Biochemist: We have a nanobody (a single antibody domain) set against a DUF2716 domain-containing protein from Actinomycetes. Residues are numbered sequentially along each chain as shown.
Target sequence: MTLTPCEDPLPADWISLSELPWHRLVTFGPEGYESYARLRLLPDPAHPGESENDVYAEDWRDGQLARLFGLLAAHTATPDDCYFCAWEGLAQGNPPAPAPQVIVPHRRYWLFRGPLADAGNWPESYRLGGAEPAFAWPSDRAWWVTLDVDPHWAGIAGPASLIGYLTADPHLDVVAADPAAPQPAYR
Starting design: DVQLVESGGGLVQPGGSLRLSCAASGDTVSRSFNGWYRQAPGKQRELVATILRPFRIIYADSVKGRFTISRDNAKNTVYLQMNSLRPEDTAVYYCNAIRVSIEEPEKNYWGQGTLVTVSS

Folding the sequences together gives this model.
Amino acid sequence: MTLTPCEDPLPADWISLSELPWHRLVTFGPEGYESYARLRLLPDPAHPGESENDVYAEDWRDGQLARLFGLLAAHTATPDDCYFCAWEGLAQGNPPAPAPQVIVPHRRYWLFRGPLADAGNWPESYRLGGAEPAFAWPSDRAWWVTLDVDPHWAGIAGPASLIGYLTADPHLDVVAADPAAPQPAYR
Amino acid sequence: DVQLVESGGGLVQPGGSLRLSCAASGDTVSRSFNGWYRQAPGKQRELVATILRPFRIIYADSVKGRFTISRDNAKNTVYLQMNSLRPEDTAVYYCNAIRVSIEEPEKNYWGQGTLVTVSS
């Protein structure tokens, strides 16, 4: 099934009205969660100053976000009613009936709704291809996932028990994180 | 500023291959997000492929398995290898570079476009 554009931006007001620094907001999501983690799509740099241009293709962790969403479906009462943001920077041209915008400094998104199983299944008129969601959360707000275009990792927020479960999963590369601390970054 | 110059378009038969090139000047192609977009007659411009990181690559579903985007940082050049071409791939192909900043809105840079025609 294809995701549906929302009728208004109200479901995302906890993002658009947040007073967190924009960089913190787009990498770990809004405040209010017990614990935070990073899903690593590449290993963290082996040393300060390592360039991502020096990383080998076999280090890329393909399919990690889809695997994460598969697990998260069991950790919400609303797995069939989720919200997703698509980063406008990938789309070129306006759709005939644009979705409501979610706007923070330096990032603009369109807001969609649908089952978690349809993550990334955007309406064709938006010309987004198979881009991963920049933000995803269930309507009960049980957890939050964000994948900004800059980091080599996706941010996860949720109850401490969920984060502990994810960090222990042998098939995901999840590490606990303190959003207030500097995060590892490639040069 | 960044300037982008596409080359490699042309007429090919179905099943054929083409390699598009996008030479960048003014800035390095590294640390920018690089993509290829296309616009067929009567349609809106659509994403074909983009590189957000060395290995975070997004392809349109219609080109997966047939097209490959790559980047040569030493030459400041981005490529699109197009194999198993179909008539529906006929379009003007545009190179794109996106610069992001924590203090300013992202900046989009576009080439002039190169025409690809897939026809018998």
């Amino acid at each position: 099934m294809t995701l549906t554009p929302c009728e208004d931006p109200l479901p995302a007001d906890w993002i658009s009205l947040s007073e967190l620094p924009w960089h913190r907001l787009v990498t770990f999501g809004p405040e209010g969660y017990e614990s935070y983690a990073r899903l690593r799509l590449l290993p963290d740099p082996a040393h300060p100053g390592e360039s991502e241009n020096d990383v080998y293709a076999e280090d890329w962790r393909d399919g990690q976000l889809a695997r994460l969403f598969g697990l998260l479906a069991a950790h919400t009462a609303t797995p069939d009613d989720c919200y997703f943001c698509a980063w406008e920077g990938l789309a070129q041209g306006n759709p005939p009936a644009p979705a409501p915008q979610v706007i923070v400094p330096h990032r603009r998104y369109w807001l969609f709704r649908g089952p978690l199983a349809d993550a990334g299944n955007w309406p064709e008129s938006y010309r987004l291809g198979g881009a991963e969601p920049a933000f995803a959360w269930p309507s009960d707000r049980a957890w939050w996932v964000t994948l900004d275009v800059d980091p080599h990792w996706a941010g996860i927020a949720g109850p401490a028990s969920l984060i502990g479960y994810l960090t222990a999963d042998p098939h995901l590369d999840v590490v606990a994180a303190d959003p207030a601390a500097p995060q590892p970054a490639y040069r | 500023d960044v300037q982008l110059v596409e080359s490699g378009g042309g007429l090919v038969q179905p099943g054929g291959s083409l390699r598009l090139s996008c030479a960048a000047s003014g800035d390095t192609v590294s640390r920018s997000f690089n993509g290829w977009y296309r616009q067929a007659p009567g349609k809106q411009r659509e994403l074909v492929a983009t590189i957000l990181r060395p290995f975070r690559i997004i392809y349109a579903d219609s080109v997966k398995g047939r097209f490959t985007i790559s980047r040569d940082n030493a030459k400041n050049t981005v490529y699109l290898q197009m194999n198993s071409l179909r008539p529906e791939d006929t379009a003007v192909y545009y190179c794109n570079a996106i610069r992001v900043s924590i203090e300013e809105p992202e900046k989009n840079y576009w080439g002039q476009g190169t025409l690809v025609t897939v026809s018998s």
How does it sit?

Structural biologist: Mostly on its CDR2 and CDR3 loops. In CDR2, R53 forms a salt bridge with the target's E52, F55 lies on a greasy patch of V55, Y56, A57 and W60, R56 pairs with E132, and I58 rests on L90 and A131. In CDR1, R31 touches R187, and F33 meets W87 and V149. In CDR3, I98 and V100 also meet W87, while I102 covers W22. All of this, poses and binding outcomes alike, is computed from modelled structures; nothing has been measured.

Biochemist: Trial 1 is I58K, in CDR2. Would it be a gain or a loss for binding to the target?

Structural biologist: A loss, by the prediction. I58 sits on the target's L90 and A131; K58 gives them up for E132, with a salt bridge. R31 also loses R187. Presumably a charged chain suits this largely greasy spot poorly, even with an acid nearby. The working design stays as it was.

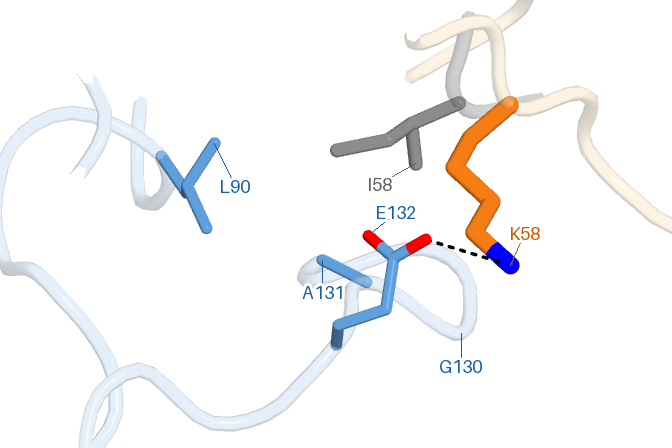
I58K in close-up, with the old side chain gray, the new one orange and the target's L90, G130, A131 and E132 blue. In every panel, a dashed line is a polar contact in that particular model; a bond that most other predictions lack is treated as absent in the text.

Biochemist: Trial 2 pairs F33W in CDR1 with R56I in CDR2. How do you characterise the binding outcome?

Structural biologist: Impaired binding is predicted. W33 keeps both of F33's contacts, the target's W87 and V149. R56 held W60 and L147 and paired with E132, whereas I56 keeps only W60. The missing charge pair may be the reason, though the replacements weren't separated. Neither is carried forward.

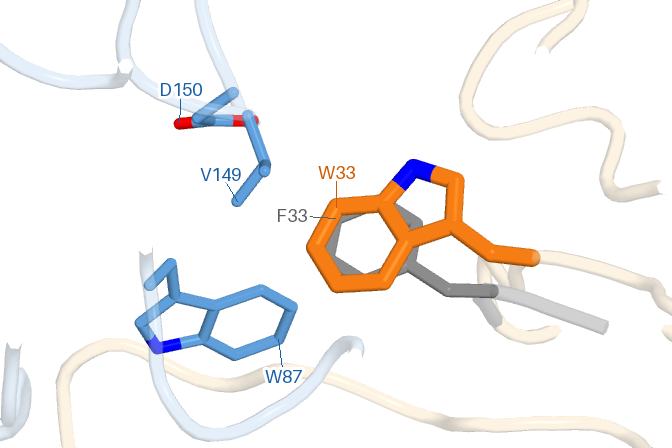
F33W in close-up, with the target's W87, V149 and D150.

Biochemist: Trial 3 is S30G in CDR1 with L52I in CDR2. Would this variant bind weaker than the working design, or stronger?

Structural biologist: Probably neither; the two are predicted to be roughly equal. S30 only grazes the target's N53, and G30 has no lasting contact. L52 brushes L90, and I52 rests on it more firmly. Leucine and isoleucine are alike in size and greasiness, which fits a level result. The working design is kept.

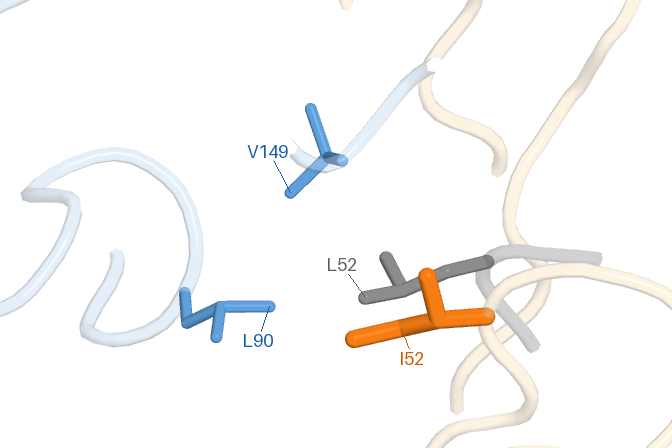
L52I in close-up, with the target's L90 and V149.

Biochemist: Trial 4 is I102K, in CDR3. Should I expect it to leave binding intact, or change it?

Structural biologist: Change it, for the better, according to the model. I102 lies against the target's W22; K102 shifts to H23. Elsewhere, R53's side chain gains a hydrogen bond to the backbone of V149, and E106 gains one to W87, while R31 loses R187. The lysine's own contacts don't clearly explain the gain. K102 joins the working design.

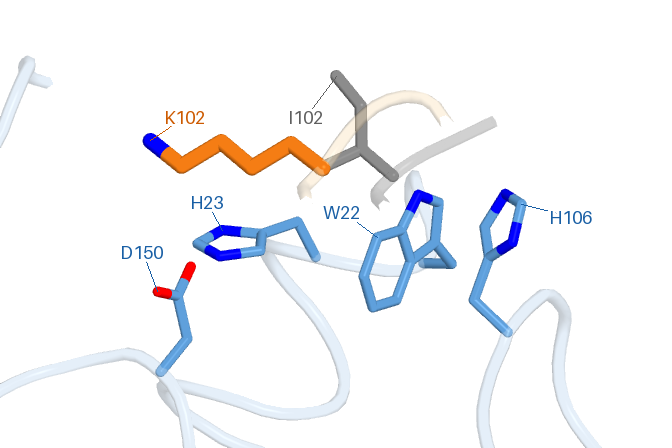
I102K in close-up, with the target's W22, H23, H106 and D150.

Biochemist: Trial 5 replaces two CDR2 neighbours, P54F and F55G. True or false: together they boost the binder's affinity for the target?

Structural biologist: False; predicted affinity goes down. P54 touches only the target's E52, while F54 spreads over L42, E52, W60, P151, H152 and Y186. But G55 keeps just a light touch on A57, losing V55, Y56 and W60. Glycine has no side chain to cover that greasy patch, which probably outweighs what F54 gains. Both are dropped.

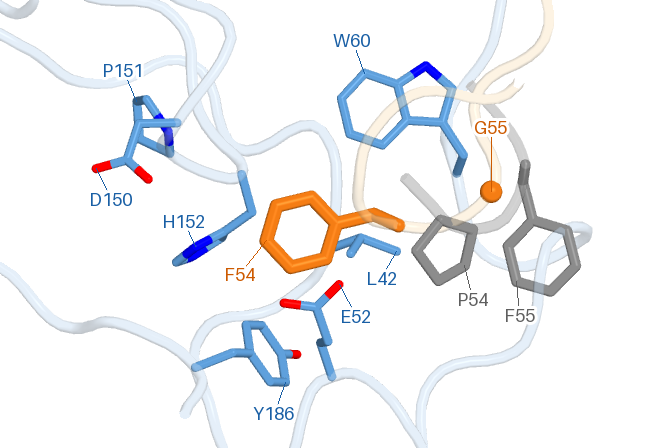
P54F and F55G in close-up, with the target's L42, E52, W60, D150, P151, H152 and Y186.

Biochemist: Trial 6 changes three CDR2 residues: R53Y, P54G and R56W. A gain or a loss?

Structural biologist: A large loss, as predicted. Before, R53 pairs with the target's E52 and bonds to the backbone of V149 and D150, P54 touches E52, and R56 pairs with E132. Afterwards the model can't place any of the three reliably, so there are no new contacts to interpret. Removing two positive charges that face acids is a plausible cause. The working design stands.

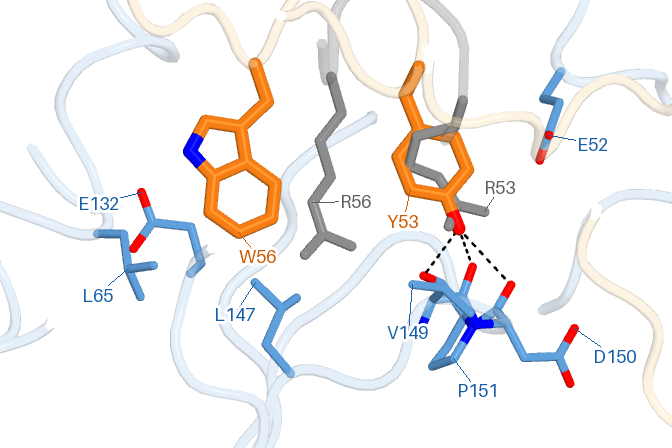
R53Y and R56W in close-up, with the target's E52, L65, E132, L147, V149, D150 and P151.

Biochemist: Trial 7 is R31N in CDR1 with S101L and E106T in CDR3. What is the binding outcome?

Structural biologist: Impaired binding, in the prediction. R31 now forms a salt bridge with the target's D150, and N31 has no lasting contact. T106 still touches W87 but loses E106's hydrogen bond to it. S101 only grazed W22, and L101 doesn't hold even that. Neutral asparagine can't replace the charge pair, a likely factor, but the three shares can't be separated. None is kept.

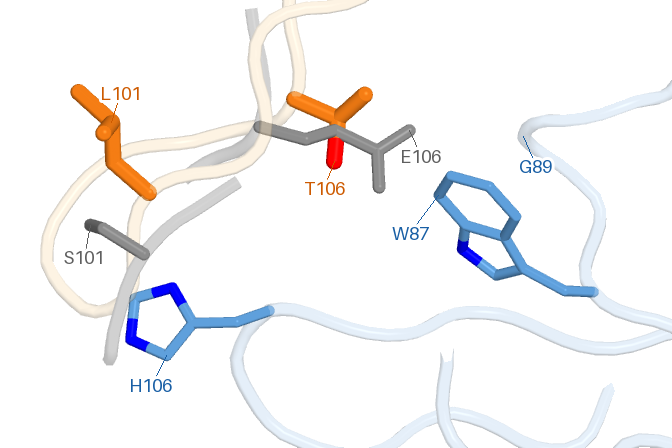
E106T and S101L in close-up, with the target's W87, G89 and H106.

Biochemist: Trial 8 is Y59L in CDR2 with K102W in CDR3. Weaker than the working design, or stronger?

Structural biologist: Weaker, most likely. L59 keeps Y59's backbone-to-backbone hydrogen bond with the target's G130. W102 touches W22, H23 and D150, and bonds to D150, where K102 had only H23. R53 loses H152 and P105 loses H106, but on the whole the contacts don't explain the drop. The working design keeps Y59 and K102.

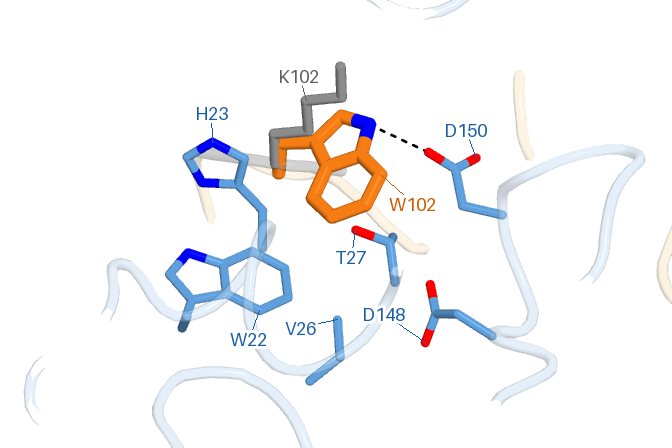
K102W in close-up, with the target's W22, H23, V26, T27, D148 and D150.

Biochemist: Trial 9 combines F33A in CDR1, P54Y in CDR2 and K102I in CDR3, the last restoring the original isoleucine. Does binding stay intact, or change?

Structural biologist: It changes for the better, the model suggests. A33 keeps the target's W87 but gives up V149. Y54 reaches L42, E52, W60, H152 and Y186, against E52 alone for P54. I102 touches W22, T27 and D150, and its backbone bonds to D150. Tyrosine, both aromatic and polar, seems to suit the mixed surface around 54, but the trial can't assign credit. All three are carried forward.

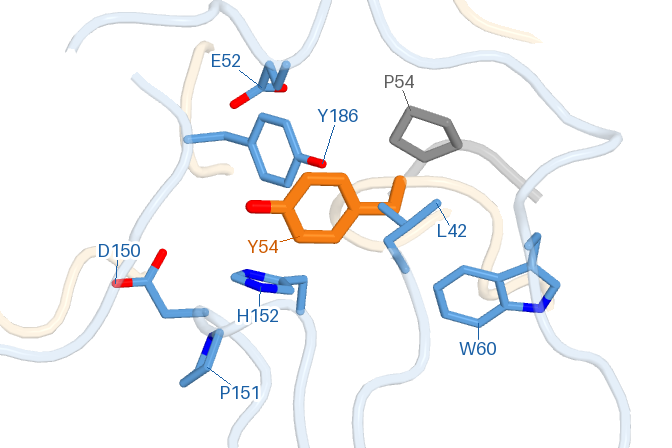
P54Y in close-up, with the target's L42, E52, W60, D150, P151, H152 and Y186.

Biochemist: Trial 10 is T28S in CDR1 with I58L in CDR2. True or false: it boosts affinity for the target?

Structural biologist: True, predicted affinity goes up. Residue 28 has no lasting target contact before or after. I58 rests on the target's G129 and A131, and L58 moves to L90 and L128. Nearby, L47 now meets A91, and T50's side chain bonds to the backbone of L90. A greasy chain against two leucines is a good match, so L58 is the likelier contributor. Both enter the working design.

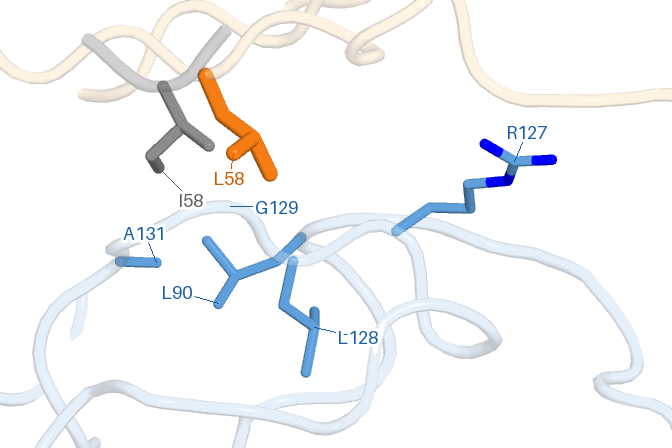
I58L in close-up, with the target's L90, R127, L128, G129 and A131.

Biochemist: Trial 11 is A33V in CDR1 with Y54L in CDR2. A gain or a loss?

Structural biologist: A loss, and a large one by prediction. V33 still touches the target's W87. L54 keeps L42, E52, H152 and Y186 but loses W60. L47 and T50 also lose their contacts with A91 and L90. Leucine lacks tyrosine's ring and hydroxyl, which may matter here, though A33V could share the blame. Neither is adopted.

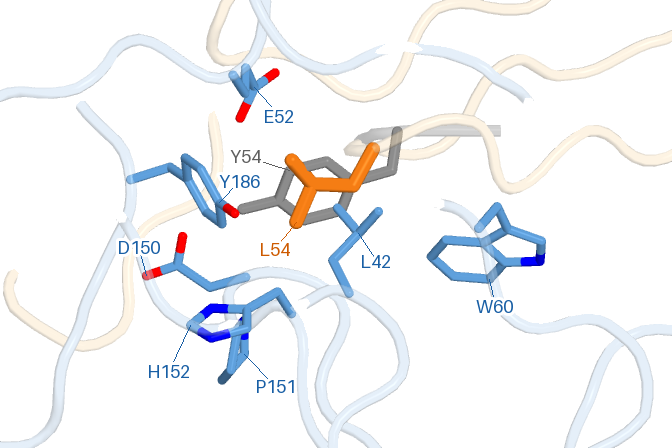
Y54L in close-up, with the target's L42, E52, W60, D150, P151, H152 and Y186.

Biochemist: Trial 12 is S30V and R31S in CDR1, plus L52F in CDR2. How does binding come out?

Structural biologist: Severely impaired, on the model's account. V30 grazes the target's E52 just as S30 did, and F52 keeps L52's contacts with L90 and V149. R31 is the contrast: its salt bridge with D150, its backbone hydrogen bond to E52 and its contact with R187 all vanish with S31. That lost charge is a probable cause, but not an isolated one. The working design is unchanged.

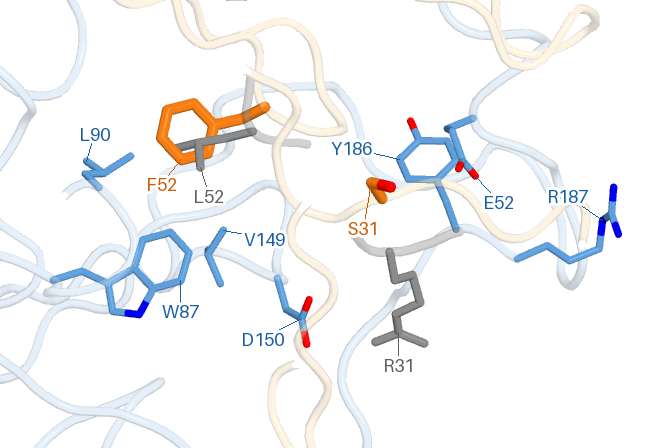
L52F and R31S in close-up, with the target's E52, W87, L90, V149, D150, Y186 and R187.

Biochemist: Trial 13 is R31S in CDR1 with R53V in CDR2. Weaker or stronger?

Structural biologist: Weaker, most likely. S31 keeps the backbone hydrogen bond to the target's E52 but loses D150 and R187. R53 has salt bridges with E52 and D150, and V53 merely brushes them. F55 also slips off V55 and Y56. Two positive charges leave an acidic area, a sensible reason for the drop. Both arginines stay.

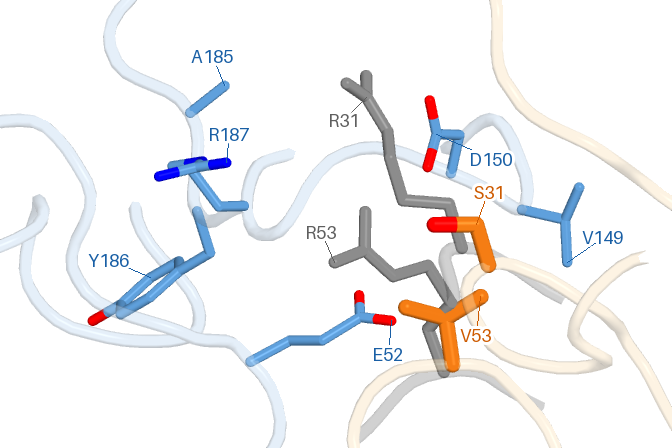
R53V and R31S in close-up, with the target's E52, V149, D150, A185, Y186 and R187.

Biochemist: Trial 14 is A33L in CDR1 with Y54I in CDR2. Intact, or changed?

Structural biologist: Changed, much for the worse in the prediction. L33 gains the target's V149 and keeps W87. I54 touches E52, N53 and W60 but loses L42, H152 and Y186. The smaller, ringless chain covers less, which may count, although the pair can't be split. A33 and Y54 remain.

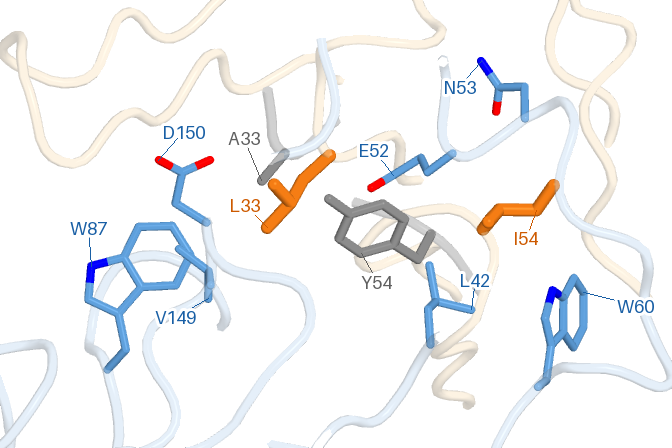
Y54I and A33L in close-up, with the target's L42, E52, N53, W60, W87, V149 and D150.

Biochemist: Trial 15 is I102L with E106D, both in CDR3. True or false: affinity goes up?

Structural biologist: False; predicted affinity goes down. L102 still covers the target's W22, T27 and D150 and adds H23, but its backbone bond to D150 is gone. D106 keeps the salt bridge with R107 but loses W87 and H106. Aspartate's shorter chain probably can't serve all three. The working design keeps I102 and E106.

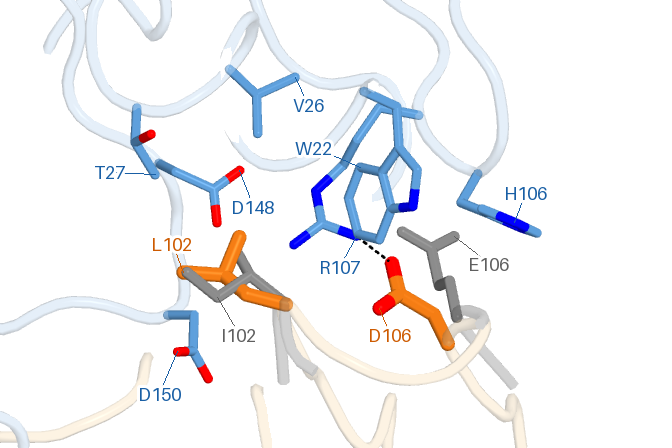
I102L and E106D in close-up, with the target's W22, V26, T27, H106, R107, D148 and D150.

Biochemist: Trial 16 is R31T alone, in CDR1. A gain or a loss?

Structural biologist: A large loss is predicted. R31's salt bridge with the target's D150, backbone bond to E52 and contact with R187 all go, and T31 makes no lasting contact. L47, T50 and L52 lose contacts too. With nothing else replaced, the drop traces to this position, presumably because threonine has no charge to offer D150. R31 stays.

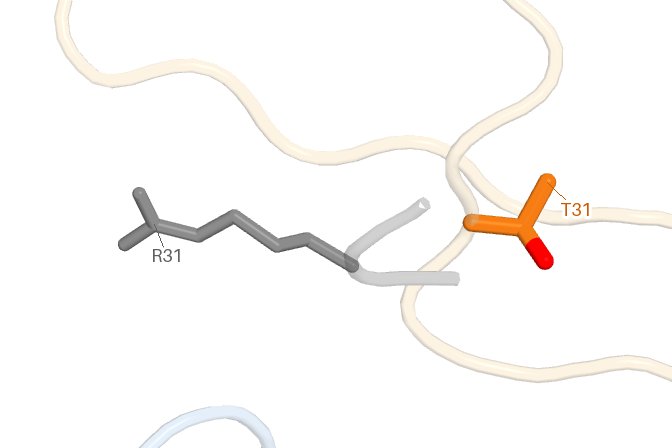
R31T in close-up, with the old binder laid onto the new pose and no target residue close enough to be drawn.

Biochemist: Trial 17 is R53S in CDR2 with V100M and S101L in CDR3. What is the binding outcome?

Structural biologist: Strongly impaired binding, as modelled. S53 only skims the target's V149 and D150, without R53's salt bridges to E52 and D150. M100 keeps W87, V149 and its backbone bond to R107 but loses D150. L101 grazes W22 and D150, as S101 did. The missing arginine charge is the clearest change, though not a proven cause. None is carried forward.

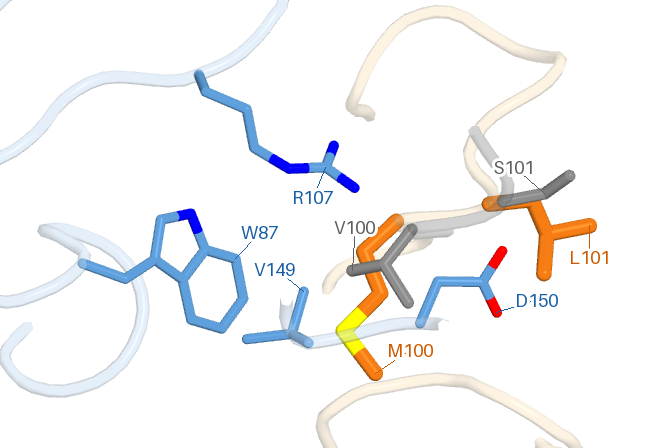
V100M and S101L in close-up, with the target's W87, R107, V149 and D150.

Biochemist: So which design is the overall best?

Structural biologist: The one from trial 10. It differs from the start by T28S, F33A, P54Y and I58L, and is predicted to bind far better.
Final design: DVQLVESGGGLVQPGGSLRLSCAASGDSVSRSANGWYRQAPGKQRELVATILRYFRILYADSVKGRFTISRDNAKNTVYLQMNSLRPEDTAVYYCNAIRVSIEEPEKNYWGQGTLVTVSS

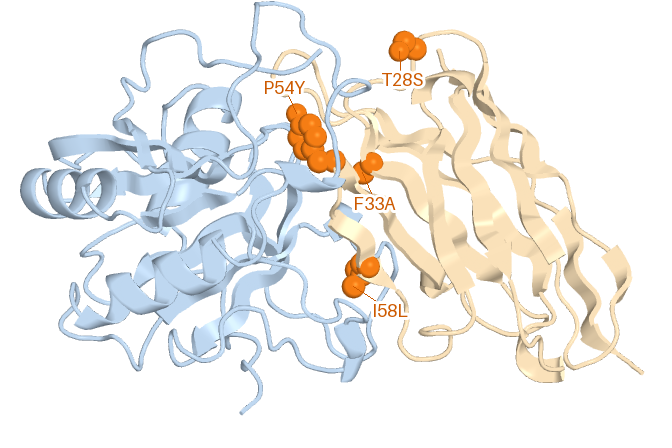
The whole final complex, with the target pale blue, the binder pale orange and the side chains that differ from the start as orange spheres.

Biochemist: What does this target want from a binder?

Structural biologist: The predictions favor positive charge facing the target's acids. R31 is the firmest case, since replacing it alone costs a lot. R53, facing E52 and D150, and R56, facing E132, look important too, but were only replaced in company.

Position 58 wants a greasy chain: lysine alone does worse, and leucine arrives with a gain. Position 54 seems to want tyrosine, as leucine and isoleucine both appear in large losses, each alongside a change at 33. There, alanine is the safer choice beside W87, with the same doubt. F55 should probably keep covering the patch around W60, and E106 its links to W87, H106 and R107.

Position 102 is less settled: lysine beats isoleucine in the starting design, yet isoleucine returns within a winning trio. More contacts don't guarantee better predicted binding either, as K102W shows. Above all, avoid trading the arginines for neutral chains or putting a charge at 58.